The starting design is a nanobody of 114 residues that settles into no reliable pose on its target, a metalloendopeptidase from Cypriniformes (carps and their relatives). All structures and binding outcomes described here come from computation, not measurement.

Target sequence: MLWLILLFAWLYEAWGTPVDTLKATDIQYDEGYSPKSGPPHLIKTSETQLDFEGDYAVQEGDILLPTDRNAVSELWAKLDGSLSVPYEIDSVIEGRTKDILNAFNMISKKTCVRFRPHTNETDFLHFELGNGCASYVGCKGGEQPLLIGPKCKVGNICHEILHALGFHHEHSRYDRGDHITILKGNIASGKEDNFLKRNGNTFGLEYDLESILHYGNNYFSRNGKPTIQPKDSGVIIGQRTHLSDLDVQRIRKLYHCDKGQNKVQVTC

Starting nanobody: QVQLVETGGGLVQPGGSLRLSCTASGFTLSKFRNTWYRQAPGKQRELVAVIYSATGRTNYTDSVRGRFTISRDNTKNMVYLQMNSLKPEDTAVYYCNVGPSASWGQGTQVTVSS

Residues are numbered sequentially along each chain, without an antibody numbering scheme. Each round makes changes to the template, the best design so far.

## Round 1: R33I

R33I, in the binder's CDR1, makes the modelled interaction weaker. Neither version docks convincingly, so no contact explains the cost of trading a positive charge for a hydrocarbon. The starting design remains the template.

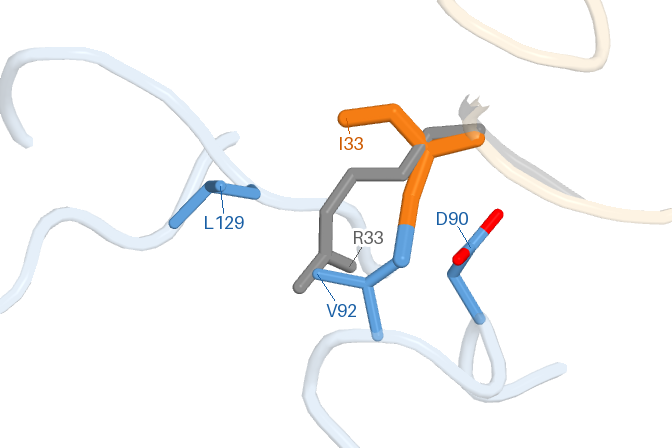
R33I near target D90, V92 and L129, with the old binder laid onto the new pose; close-ups show the old side chain gray, the new one orange and target residues blue. Each close-up shows one of several predicted models, with close polar atoms joined by dashes; some don't hold up in repeat predictions, and the text doesn't count them.

## Round 2: P100S

With P100S in CDR3, the modelled interaction gets much stronger. A defined pose emerges, in which the serine hydrogen-bonds to E88 on a target strand. Proline has no hydroxyl to offer that carboxylate, and removing its ring may also free the loop to adjust. S100 enters the template.

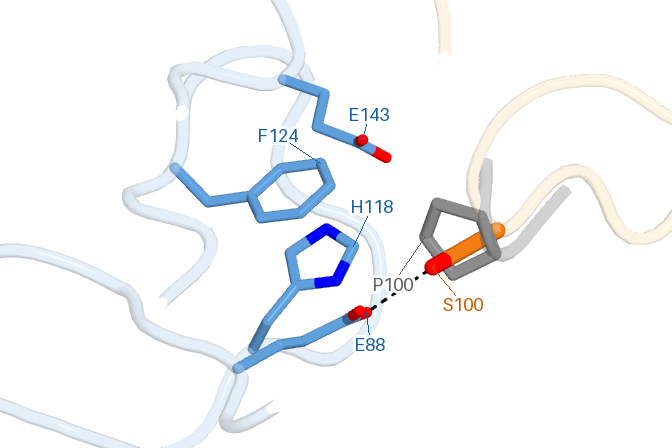
P100S beside target E88, H118, F124 and E143.

## Round 3: Y52F + S100D

Y52F + S100D leaves the modelled interaction far weaker, and the pose becomes uncertain again. In the template, Y52 of CDR2 hydrogen-bonds to target D90 and rests against D90 and E128. Phenylalanine cannot make that bond, while aspartate at 100 would bring a negative charge up to target E88. Either could be responsible, and both are discarded.

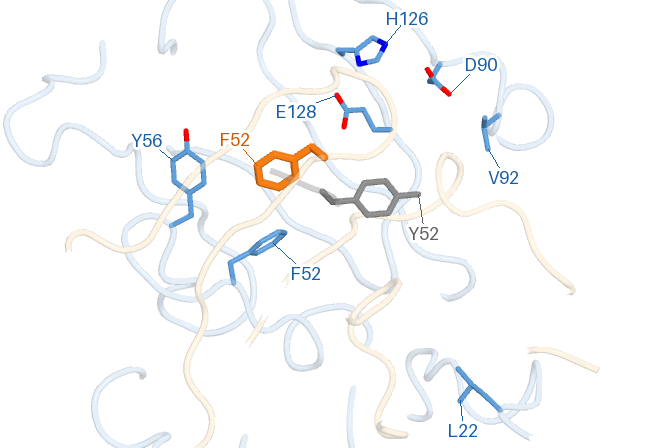
Y52F near target D90, H126 and E128.

## Round 4: T58N + N59G

After T58N + N59G in CDR2, the modelled interaction is much weaker, with no dependable pose. The binder's T58 has no lasting target contact, but its N59 lies against target L22. Glycine removes that side chain and may loosen the backbone, although the paired changes cannot be separated. The template stands.

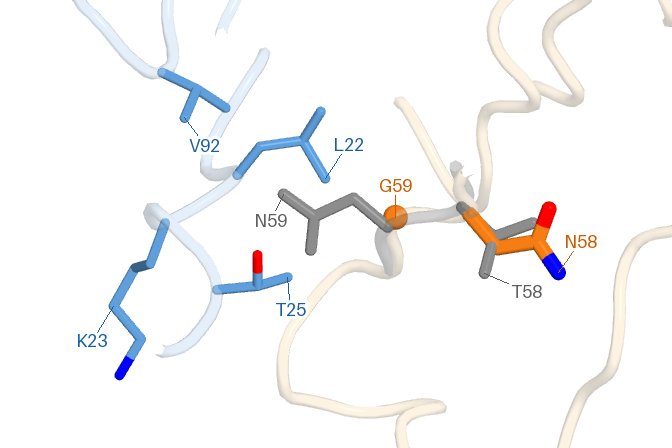
T58N + N59G laid onto the earlier pose, near target L22, K23, T25 and V92.

## Round 5: A54Y

A54Y in CDR2 strengthens the modelled interaction greatly. Alanine reaches only target P145. Tyrosine also lies against Y136, K140 and Q144, and hydrogen-bonds to the backbone of K140 and G141. The binder's K31 and S53 gain bonds to the backbone of target E143, and its Y52 meets H126, while T55 leaves L147. A large ring with a polar tip appears to anchor the binder to this target loop, and Y54 is kept.

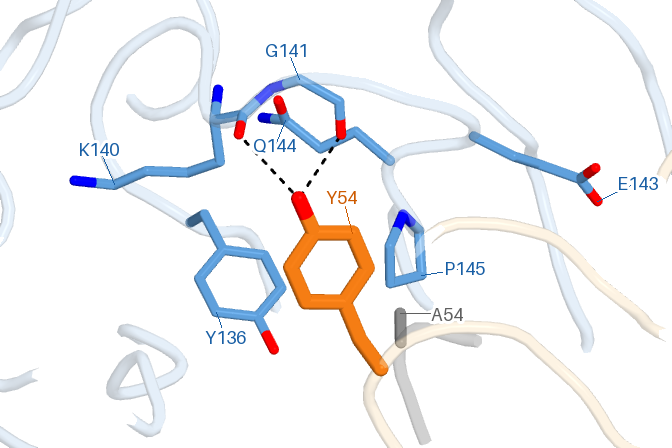
A54Y, with the old binder laid onto the new pose, among target Y136, K140, G141, Q144 and P145.

## Round 6: S53N + R57L

The CDR2 pair S53N + R57L makes the modelled interaction much weaker. Binder S53 bonds to the backbone of target E143, whereas asparagine only grazes the area. Binder R57 forms a salt bridge with target E128 and hydrogen bonds to Y56 and the L129 backbone; leucine gives these up and lies against I27 and Y29. The binder's Y54 also loses hold of K140. The lost polar bonds probably outweigh the new packing, and neither change is kept.

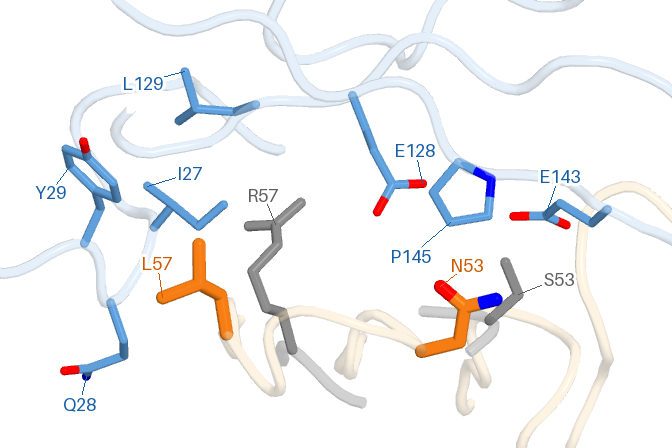
S53N + R57L with target I27, Y29, E128, L129 and E143.

## Round 7: A102S

A102S leaves the modelled interaction essentially unchanged. Neither side chain at this CDR3 position stays in contact with the target, so the added hydroxyl has no evident partner. The template retains alanine.

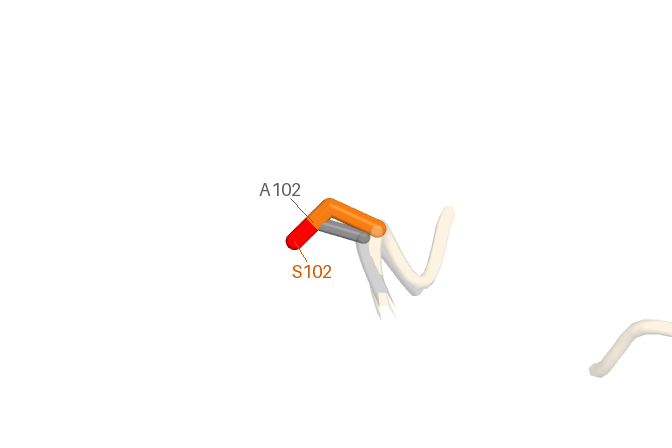
A102S, with no target residue close enough to be drawn.

## Round 8: T28D + F32Y

With T28D + F32Y in CDR1, the modelled interaction gets stronger. Tyrosine preserves the phenylalanine's packing against target T122, F124, G142 and E143, and adds a hydrogen bond to the T122 backbone. Binder position 28 makes no persistent contact before or after. The new bond is a plausible explanation, but an indirect effect of the aspartate cannot be excluded. Both changes join the template.

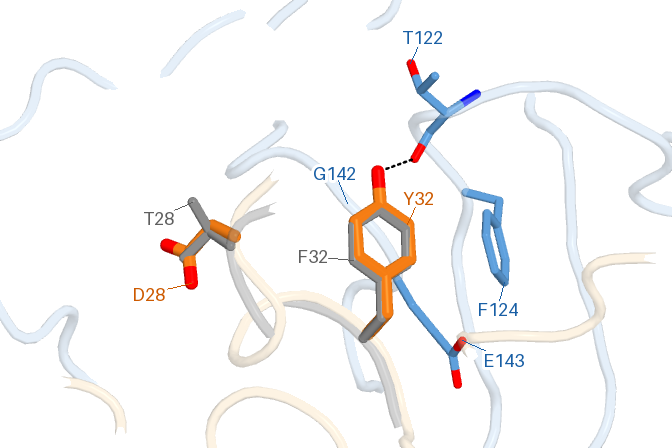
T28D + F32Y with target T122, F124, G142 and E143.

## Round 9: Y52F

Y52F, now alone, weakens the modelled interaction sharply. The ring still touches target H126, but the hydrogen bond to D90 and the packing on D90 and E128 disappear. The pose shifts, and binder Y32 and R33 lose contacts too. Since only a hydroxyl has been removed, its bond to D90 seems to hold the surrounding interface in register. Y52 stays.

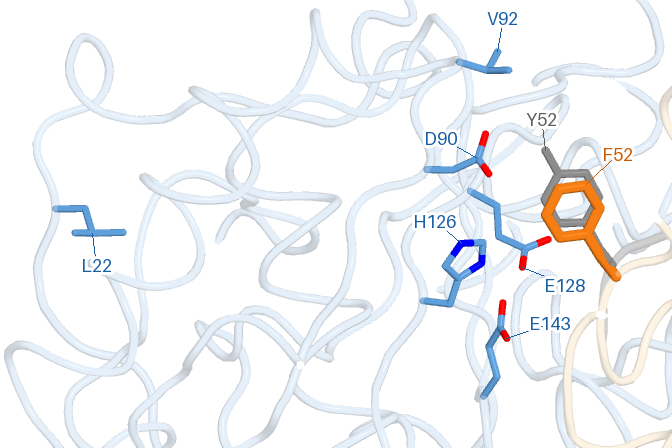
Y52F beside target D90, H126 and E128.

## Round 10: Y54A + A102S

Under Y54A + A102S, the modelled interaction becomes much weaker. Binder position 54 is left touching only target P145, without its bonds to the K140 and G141 backbone, and binder K31 and Y32 lose their bonds to the target backbone too. A102S again makes no lasting contact and was neutral in round 7, which points to the missing tyrosine. The template is unchanged.

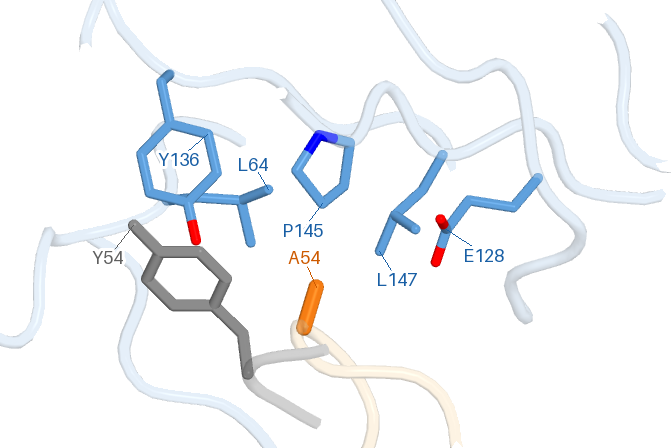
Y54A, with the old binder laid onto the new pose, near target Y136, P145 and L147.

## Round 11: Y32L + S100Y

Y32L + S100Y yields a far weaker modelled interaction. Leucine merely brushes target G142 and E143, where tyrosine packed and bonded to T122. At binder position 100, serine bonds to both target E88 and H118; tyrosine keeps the E88 bond and adds packing, but loses the H118 bond. The pose moves, drawing the binder's framework away from target P18 and V19. Too little bulk at 32 or too much at 100 could be the cause, and both changes are dropped.

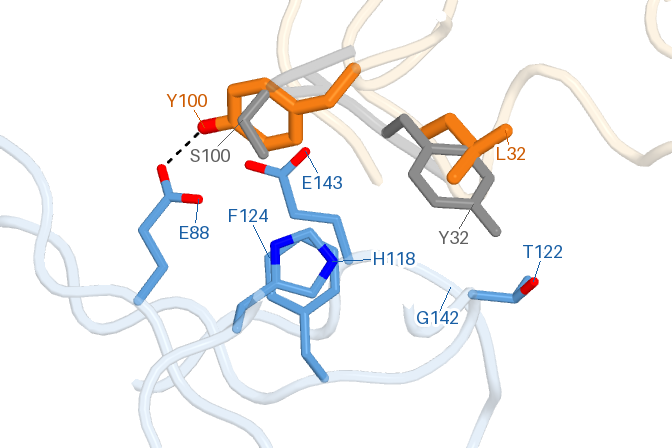
Y32L + S100Y among target E88, H118, T122, F124, G142 and E143.

## Round 12: S30G + Y54L

With S30G + Y54L, the modelled interaction again gets much weaker. Binder position 30, in CDR1, has no stable contact either way. Leucine at 54 keeps target P145 but turns to Y56, L64 and L147, abandoning the K140 and G141 backbone. Hydrophobic packing seems a poor substitute for those bonds, though glycine's flexibility may contribute. Neither change is adopted.

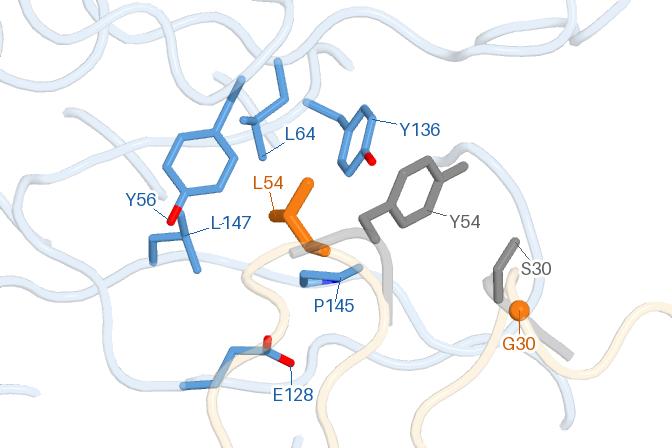
S30G + Y54L, with the old binder laid onto the new pose, near target Y56, L64, P145 and L147.

## Round 13: Y32V

Y32V makes the modelled interaction far weaker. Valine scarcely reaches target E143 and loses T122, F124 and G142. As in round 11, the pose shifts and the framework parts from target P18 and V19, suggesting that the ring helps orient the whole nanobody. The template keeps Y32.

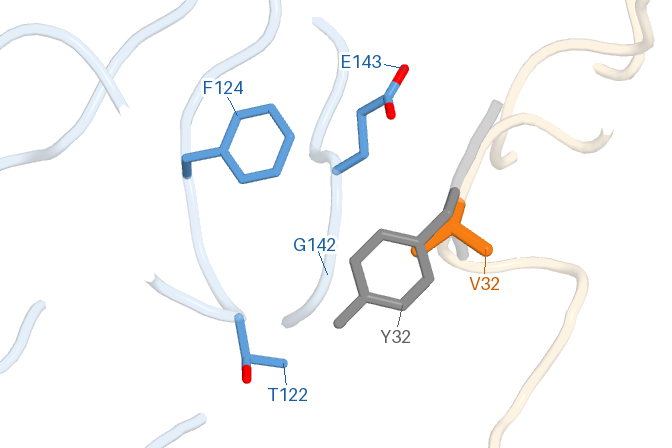
Y32V facing target T122, F124, G142 and E143.

## Round 14: Y54F + N59L

The outcome of Y54F + N59L is a much weaker modelled interaction. Phenylalanine keeps target Y136 but, lacking a hydroxyl, trades the K140 and G141 bonds for packing on Y56, L64 and L147. Leucine at 59 keeps target L22 and adds I27 and V92, but loses the asparagine's bond to the K23 backbone. Both exchange hydrogen bonds for nonpolar contact, so the cost cannot be assigned to one. The template holds.

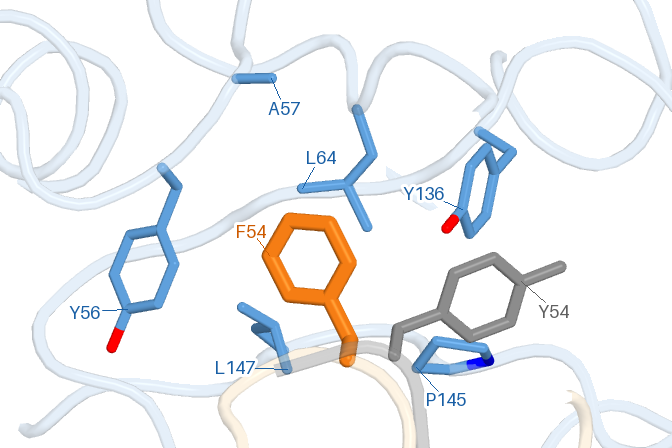
Y54F, with the old binder laid onto the new pose, near target Y56, L64, Y136 and L147.

## Round 15: Y32Q

Y32Q weakens the modelled interaction, though less severely than valine does. Glutamine only skims target T122, G142 and E143, with no T122 bond or F124 packing. Binder S100 also loses its bond to target E88, and R65 its salt bridge with D26. A flexible polar chain apparently cannot replace the ring, so Y32 remains.

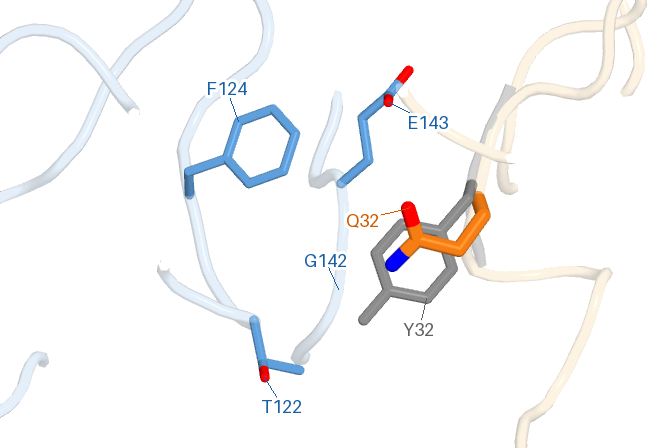
Y32Q beside target T122, F124, G142 and E143.

## What the target wants

The best design is the template from round 8, carrying T28D + F32Y + A54Y + P100S. It has a confident pose and is predicted to bind far more strongly than the start.

Final nanobody: QVQLVETGGGLVQPGGSLRLSCTASGFDLSKYRNTWYRQAPGKQRELVAVIYSYTGRTNYTDSVRGRFTISRDNTKNMVYLQMNSLKPEDTAVYYCNVGSSASWGQGTQVTVSS

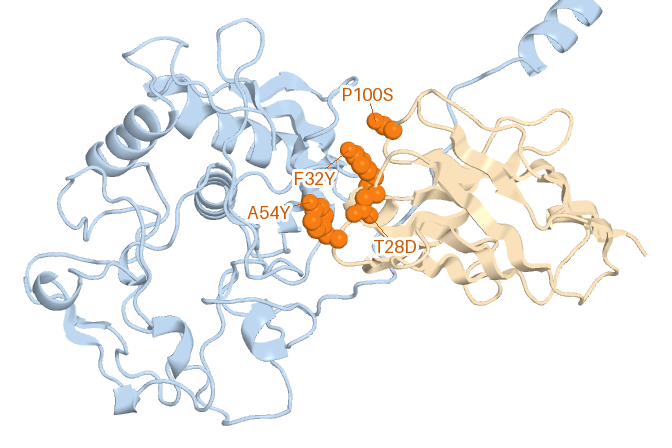
The final complex, with the target pale blue, the binder pale orange and side chains that differ from the start as orange spheres.

The predictions favor tyrosines that both pack and hydrogen-bond: binder Y32 to the target's T122 backbone, Y52 to D90, and Y54 to the K140 and G141 backbone. They also favor a small hydroxyl side chain at binder position 100, facing target E88 and H118.

Around these, binder R33 forms salt bridges with target E88 and E143, while S53, R57 and N59 bond to the target backbone, though these last three were only changed in pairs. The framework supports the pose, with Y37, Q44, R45, L47 and W104 along the target stretch from P18 to L22, and D62 and R65 paired with target K23 and D26. Binder position 102 tolerates either alanine or serine.

The modelled results argue against losing the ring at 32, removing the hydroxyl at 52 or shrinking 54. More tentatively, they discourage an acidic or bulky residue at 100, and trading polar bonds for purely hydrophobic contact.